# Nanobody design against an ArsR/SmtB family transcription factor

The target is an ArsR/SmtB family transcription factor from an unclassified Roseibium.

Target sequence: MDRAFHALGDGTRREIISMLARSGAQSANQLRAPFNVAQPTISKHLKVLETAGLVRREVAGRVHLFHLETAPLQQAEDWIASHRSFWEGTLRRLDQFVGATDPEDGTS

Starting nanobody, numbered sequentially along the chain: QVQLVESGGGLVRTGGSLRLSCAASGSDLSDALFKWYRQAPGLQREWIATILNGDYLKYASSVEGRFTGSRENEETVYLYLNNLEPEDTAVYYCEVSLEDTPDSYWGQGTQVTVSS

Predicted structure:
């Protein structure tokens, strides 16, 4: 999970992930094609993503196909969701408690 | 190892046209990705066009509608420069990227000069 969050911290790497999510597996040149000279090595970004387990490389002859691996993304999503659900639940219980002590309730 | 030769540059008047070519050799180029760049004096190199196998063609907004890229065959791509303006004056470069290597290859460039 730590490597997944680190890998997701770069805008180019997030765009590569988005490309794979939208289009399925893509070759190195398919991933390079949308980026201009300002992206000197997509290969470096792919290596970081591969090391993080977010991307898997399949070698088919001379072509290297890159696949999105969703398990590390699912783990990160689950962690975020559980913390958001926890805080939302806590805020709702706190809100209910504050509402119950509202002077307008007229109890007593 | 890939060798690249750009050609077709020259001096042309505003509104004129040129055809640049990028000829690559030395390796299997069937999967190659070709990109065109230009560099005017004192400026950073600017991406202008991308050509991949199939129908993938993309252009920088500064040249869209005026420049057209095409792939002649596995080893040669063209860049057609139309309605040229003085601001298009630059050395034009071709880059080739291969699927099985992390490196890319560059030519020496071809000069395009557009006079008023």
């Amino acid at each position: 999970m730590d490597r997944a969050f680190h890998a997701l911290g770069d805008g180019t790497r997030r765009e590569i992930i988005s490309m794979l999510a939208r289009s399925g597996a893509q070759s190195a040149n398919q991933l390079r094609a949308p980026f201009n000279v300002a992206q000197p090595t997509i290969s470096k970004h792919l290596k970081v993503l591969e090391t993080a387990g977010l991307v898997r490389r399949e070698v088919a002859g001379r072509v290297h196909l890159f696949h999105l691996e969703t398990a590390p993304l699912q783990q990160a999503e689950d962690w975020i969701a559980s913390h958001r659900s926890f805080w939302e639940g806590t805020l709702r219980r706190l809100d209910q408690f504050v509402g119950a002590t509202d002077p307008e309730d007229g109890t007593s | 190892q890939v060798q690249l030769v750009e050609s077709g540059g020259g001096l042309v008047r505003t509104g004129g046209s040129l055809r640049l070519s990028c000829a690559a050799s030395g390796s299997d180029l069937s999967d190659a990705l070709f990109k065109w760049y230009r560099q005017a004096p004192g400026l950073q190199r600017e991406w202008i066009a991308t050509i991949l196998n199939g129908d993938y063609l993309k252009y920088a907004s500064s040249v869209e509608g005026r420049f057209t890229g095409s792939r002649e065959n596995e080893e040669t791509v063209y860049l057609y420069l139309n309605n040229l303006e003085p601001e298009d004056t630059a050395v034009y470069y071709c880059e080739v990227s291969l699927e099985d290597t992390p490196d890319s290859y560059w030519g020496q460039g071809t000069q395009v000069t557009v006079s008023s």

All structures and binding effects here come from computation rather than measurement.

## The acidic pair in CDR3

What does Glu99Asp do to the binder? Predicted binding is essentially unchanged. Glu99 hydrogen-bonds to target Ser27 and the backbone of Ala28 and Asn29. The shorter aspartate keeps only the Asn29 bond, but adds one to the target's His64 backbone and packs against Ala28 and Val63, perhaps an even exchange.

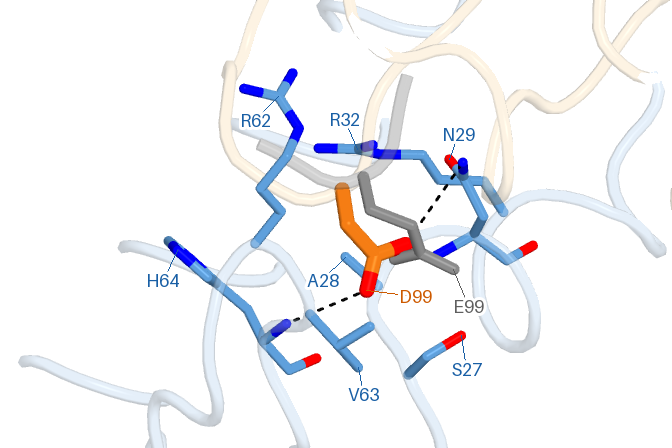
Glu99Asp near target Ser27, Asn29 and His64, with the old side chain gray, the new one orange and target residues blue. Each close-up shows one of several predicted models, with close polar atoms joined by dashes; the text follows the consensus of the predictions, so the two can differ.

What about lengthening the neighboring acid with Asp100Glu? This variant comes out level in the prediction. Packing against target Arg62 becomes a salt bridge, but such pairs often gain little when they compete with water.

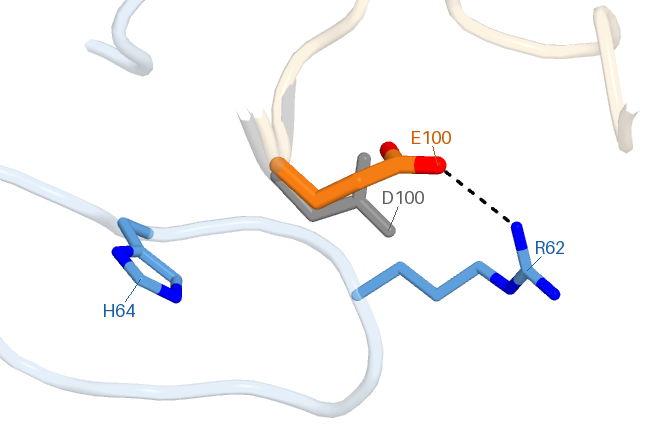
Asp100Glu beside target Arg62 and His64.

## CDR1, CDR2 and the target's Asn29–Ala33 helix

How does Leu33Tyr fare in CDR1? It is predicted to weaken binding. Leu33 rests against target Asn29, Arg32 and Ala33. With tyrosine the nanobody docks differently, and the new side chain meets target Ser27, Gln30 and Leu65 instead. The larger ring may not fit the original site.

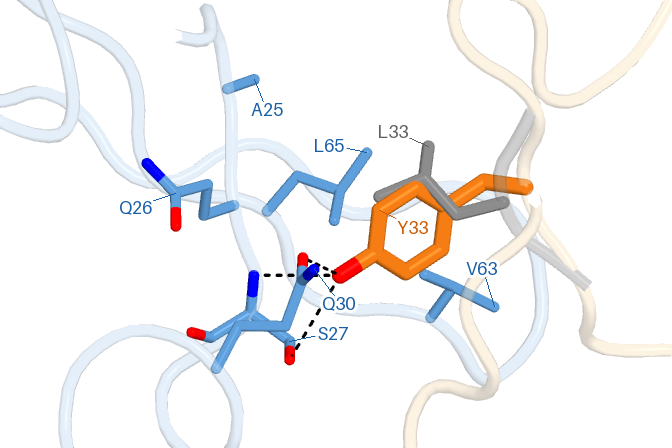
Leu33Tyr near target Ser27, Gln30 and Leu65, with the old binder overlaid on the new pose.

What follows from Thr50Gln in CDR2? The variant comes out far behind in the prediction. Thr50 packs against target Ala33, whereas glutamine yields no reliable model of the complex. A long side chain probably lacks room so close to the helix.

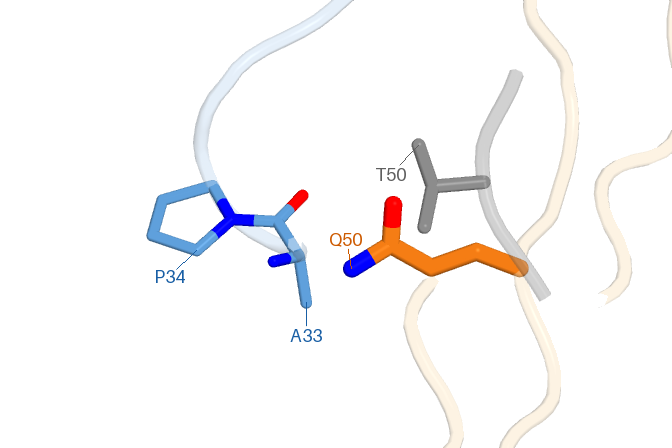
Thr50Gln beside target Ala33 and Pro34.

Does reversing a CDR2 charge with Asp55Arg matter? The computed effect is negligible. Neither side chain makes a lasting contact with the target, which likely explains the indifference.

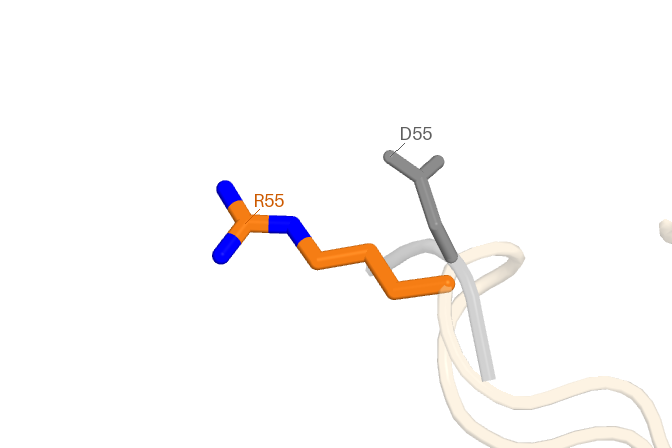
Asp55Arg, with no target residue close enough to draw.

## Leu98 and the surfaces facing target Ala33

What happens when Leu98Gly removes a CDR3 side chain? Predicted binding holds steady. Position 98 bonds to target Arg32 through its backbone, which glycine can do equally well. Some contacts shift elsewhere, but the leucine side chain appears dispensable.

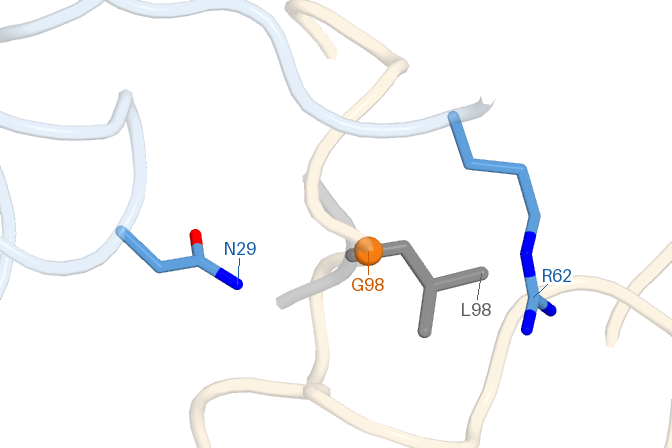
Leu98Gly near target Asn29 and Arg62.

How does Thr50Ser compare? It is predicted to strengthen binding and becomes the running best. Serine still packs against target Ala33 and now hydrogen-bonds to its backbone. Binder Lys35 also gains a bond to the target's Val37 backbone, while binder Lys58 and Glu95 reach target Pro34 and Ala38. Dropping a methyl group may let the surfaces settle closer.

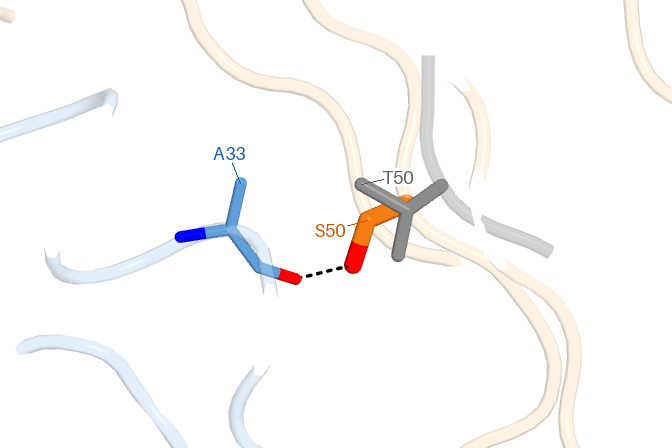
Thr50Ser beside target Ala33.

What is the effect of Leu33Gln? It is computed to be strongly unfavorable. Leucine's packing on target Asn29, Arg32 and Ala33 gives way to a complex that cannot be modelled with confidence. Together with the tyrosine variant, this suggests that the site prefers a medium-sized, nonpolar side chain.

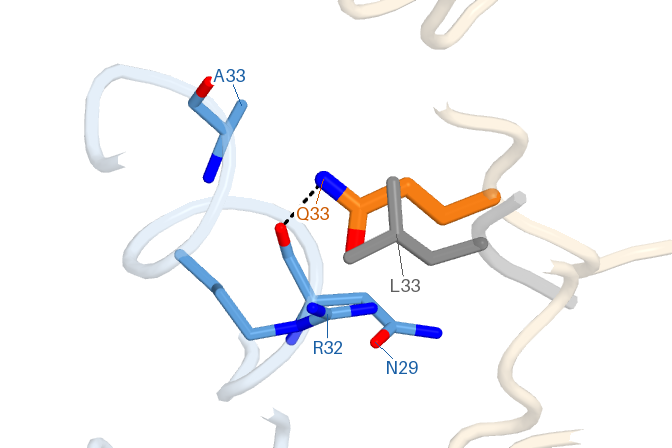
Leu33Gln among target Asn29, Arg32 and Ala33.

## Along the CDR3 loop

Does Glu99Asp behave differently with Ser50 present? Again the prediction barely moves. Aspartate gives up the bond to target Ser27 but bonds to the backbone of Ala28, Asn29 and His64, and to the Asn29 side chain. Either acid seems able to satisfy the polar groups at the start of this helix.

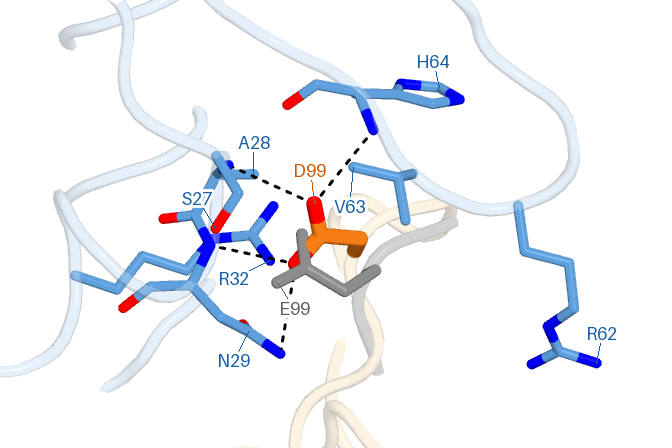
Glu99Asp near target Ala28, Asn29 and His64.

What does Pro102Glu change? The variant is predicted to bind about as well as the running best. Proline's backbone bond to target Ser43 is replaced by packing there and a salt bridge to target Lys47. Binder Asp103 loses its backbone bond to target Gln39, so gains and losses may cancel.

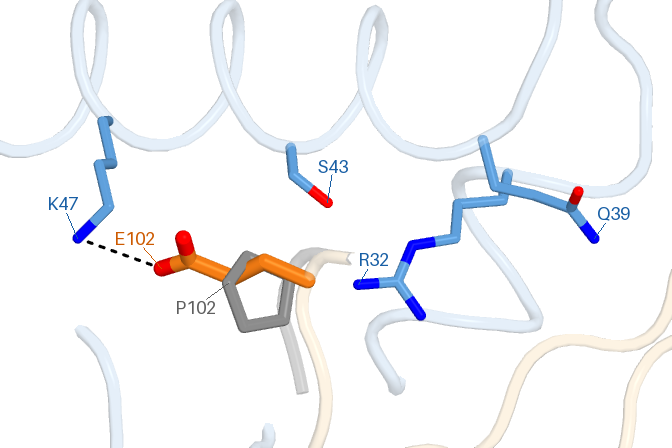
Pro102Glu near target Ser43 and Lys47.

What comes of Ser97Gln? It is predicted to bind much more weakly. Ser97 touches and hydrogen-bonds to target Gln39, and its backbone bonds to target Asn29. Glutamine keeps only the latter. Binder Lys35, Glu95 and Leu98 also lose contacts with target Val37, Ala38 and Arg32, respectively, suggesting that the added bulk pushes the surfaces apart.

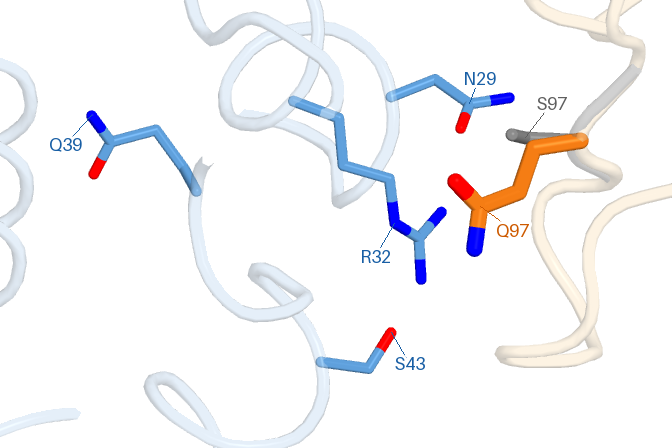
Ser97Gln among target Asn29, Arg32 and Gln39.

Does neutralizing a charge with Asp100Gln register? Computed binding stays much the same. In the running best, Asp100 forms a salt bridge with target Arg62, while glutamine only grazes Arg62 and His64. Binder Ser97 also loses its bond to target Gln39. Neither interaction appears essential.

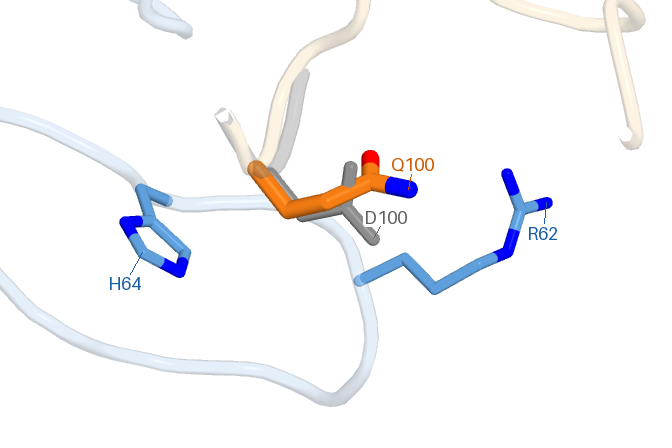
Asp100Gln beside target Arg62 and His64.

How does a flexible, nonpolar side chain fare in Pro102Met? It comes out neither ahead nor behind in the prediction. The residue leaves target Ser43, packs against Ala28 and His64, and bonds to Arg32 through its backbone. Binder Lys35 and Glu95 lose contacts along target Val37–Gln39, possibly offsetting the new packing.

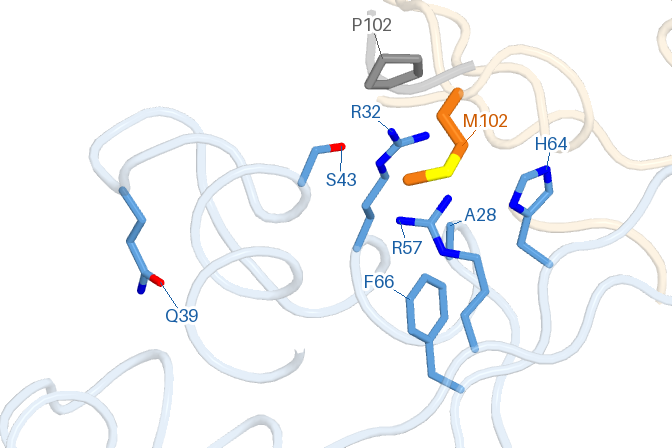
Pro102Met near target Ala28, Arg32, Ser43 and His64.

What does Ser97Gly do? This variant is predicted to bind more tightly, and it is carried forward alongside Ser50. Glycine keeps the backbone bond to target Asn29 and gives up serine's contacts with Gln39. Those changes alone do not explain the gain, but the glutamine result suggests a cramped site where having no side chain helps.

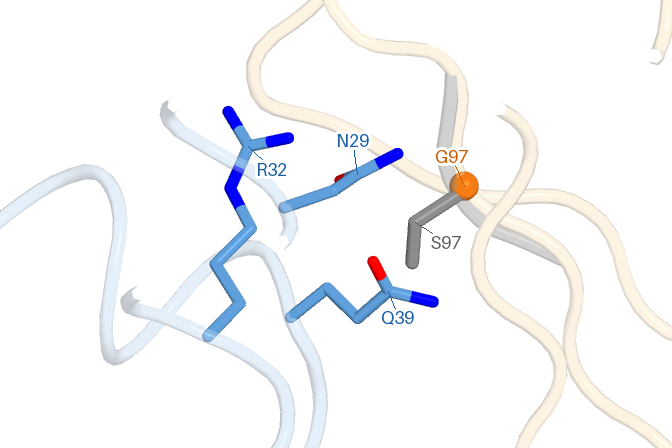
Ser97Gly among target Asn29, Arg32 and Gln39.

Does Asp100Glu matter now that Gly97 is in place? The predicted effect is again neutral. Both acids merely brush target Arg62 and His64 here, consistent with a loosely held position.

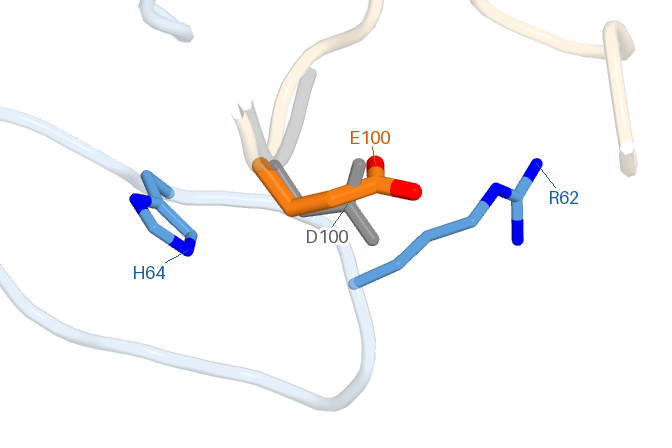
Asp100Glu near target Arg62 and His64.

## Where CDR2 and CDR1 meet the target

What results from removing a CDR2 hydroxyl with Tyr56Phe? The substitution is computed to be unfavorable. Tyrosine packs on target Ala33 and Pro34, whereas phenylalanine sits against Gln30 and Ala33. Binder Trp47 gains contacts, but binder Leu52 loses target Asn29 and Gln30, and binder Lys35 loses Ala33. The hydroxyl shows no bond to the target, so it may help by positioning the ring.

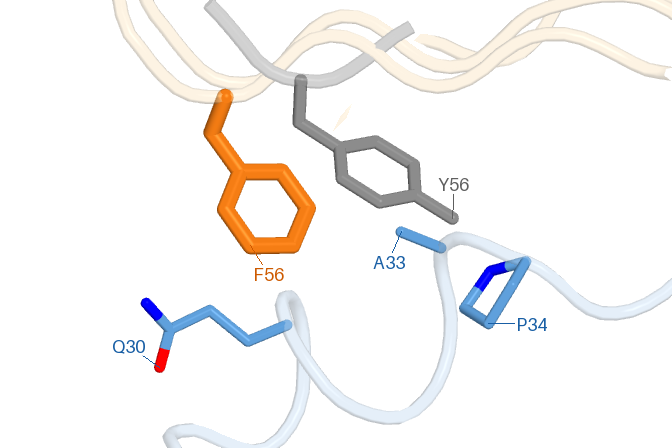
Tyr56Phe near target Gln30, Ala33 and Pro34.

How does Asp28Pro play out in CDR1? It comes out ahead in the prediction and joins Ser50 and Gly97 in the running best. Aspartate's salt bridge and backbone bond to target Arg62 disappear, leaving only packing. The contacts do not account for the improvement, though proline may stiffen the loop in a suitable shape.

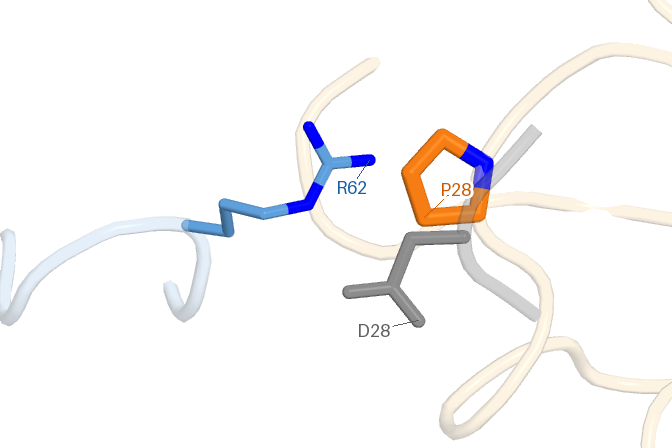
Asp28Pro beside target Arg62.

What happens when Ser50Thr restores the original residue? Predicted binding is about the same, so serine stays. Threonine packs on target Ala33 without bonding to its backbone. Binder Leu52 and Lys58 lose contacts, while the Gly97 backbone gains a bond to target Gln39. Serine's earlier advantage may therefore depend on the surrounding sequence.

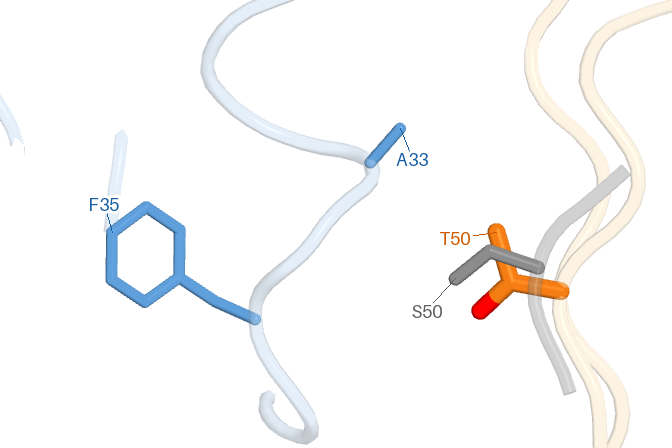
Ser50Thr near target Ala33 and Phe35.

## The complex as a whole

The best design overall carries Asp28Pro + Thr50Ser + Ser97Gly. It comes out far ahead of the starting nanobody in the prediction, with a confidently modelled interface.

Final sequence: QVQLVESGGGLVRTGGSLRLSCAASGSPLSDALFKWYRQAPGLQREWIASILNGDYLKYASSVEGRFTGSRENEETVYLYLNNLEPEDTAVYYCEVGLEDTPDSYWGQGTQVTVSS

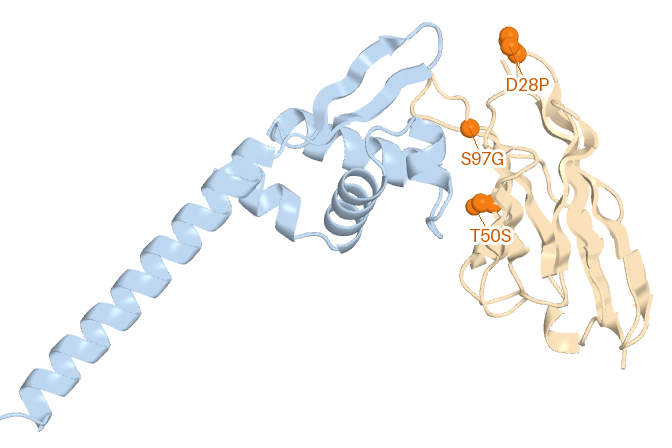
The final complex, with the target pale blue, the binder pale orange and the side chains that differ from the start as orange spheres.

## What this target wants from a binder

The predictions favor a close fit against the target's Asn29–Ala33 helix and the stretch continuing to Gln39. On the binder, they favor nonpolar Leu33, Tyr56 with its hydroxyl, a small hydroxyl-bearing residue at 50 and glycine at 97. Proline is preferred to aspartate at 28, beside target Arg62.

Hydrogen bonds involving backbone atoms run through the modelled interface. Binder Lys35 reaches the backbone of target Arg32, Phe35 and Val37, although it was never varied. Either acid serves at binder position 99, and the CDR3 backbone itself engages target Asn29 and Arg32.

Binder positions 55, 98, 100 and 102 tolerate the substitutions tried, and extra salt bridges to target Arg62 or Lys47 bring no clear predicted gain. The predictions argue most strongly against glutamine at binder positions 33, 50 and 97, and also against tyrosine at 33 and phenylalanine at 56.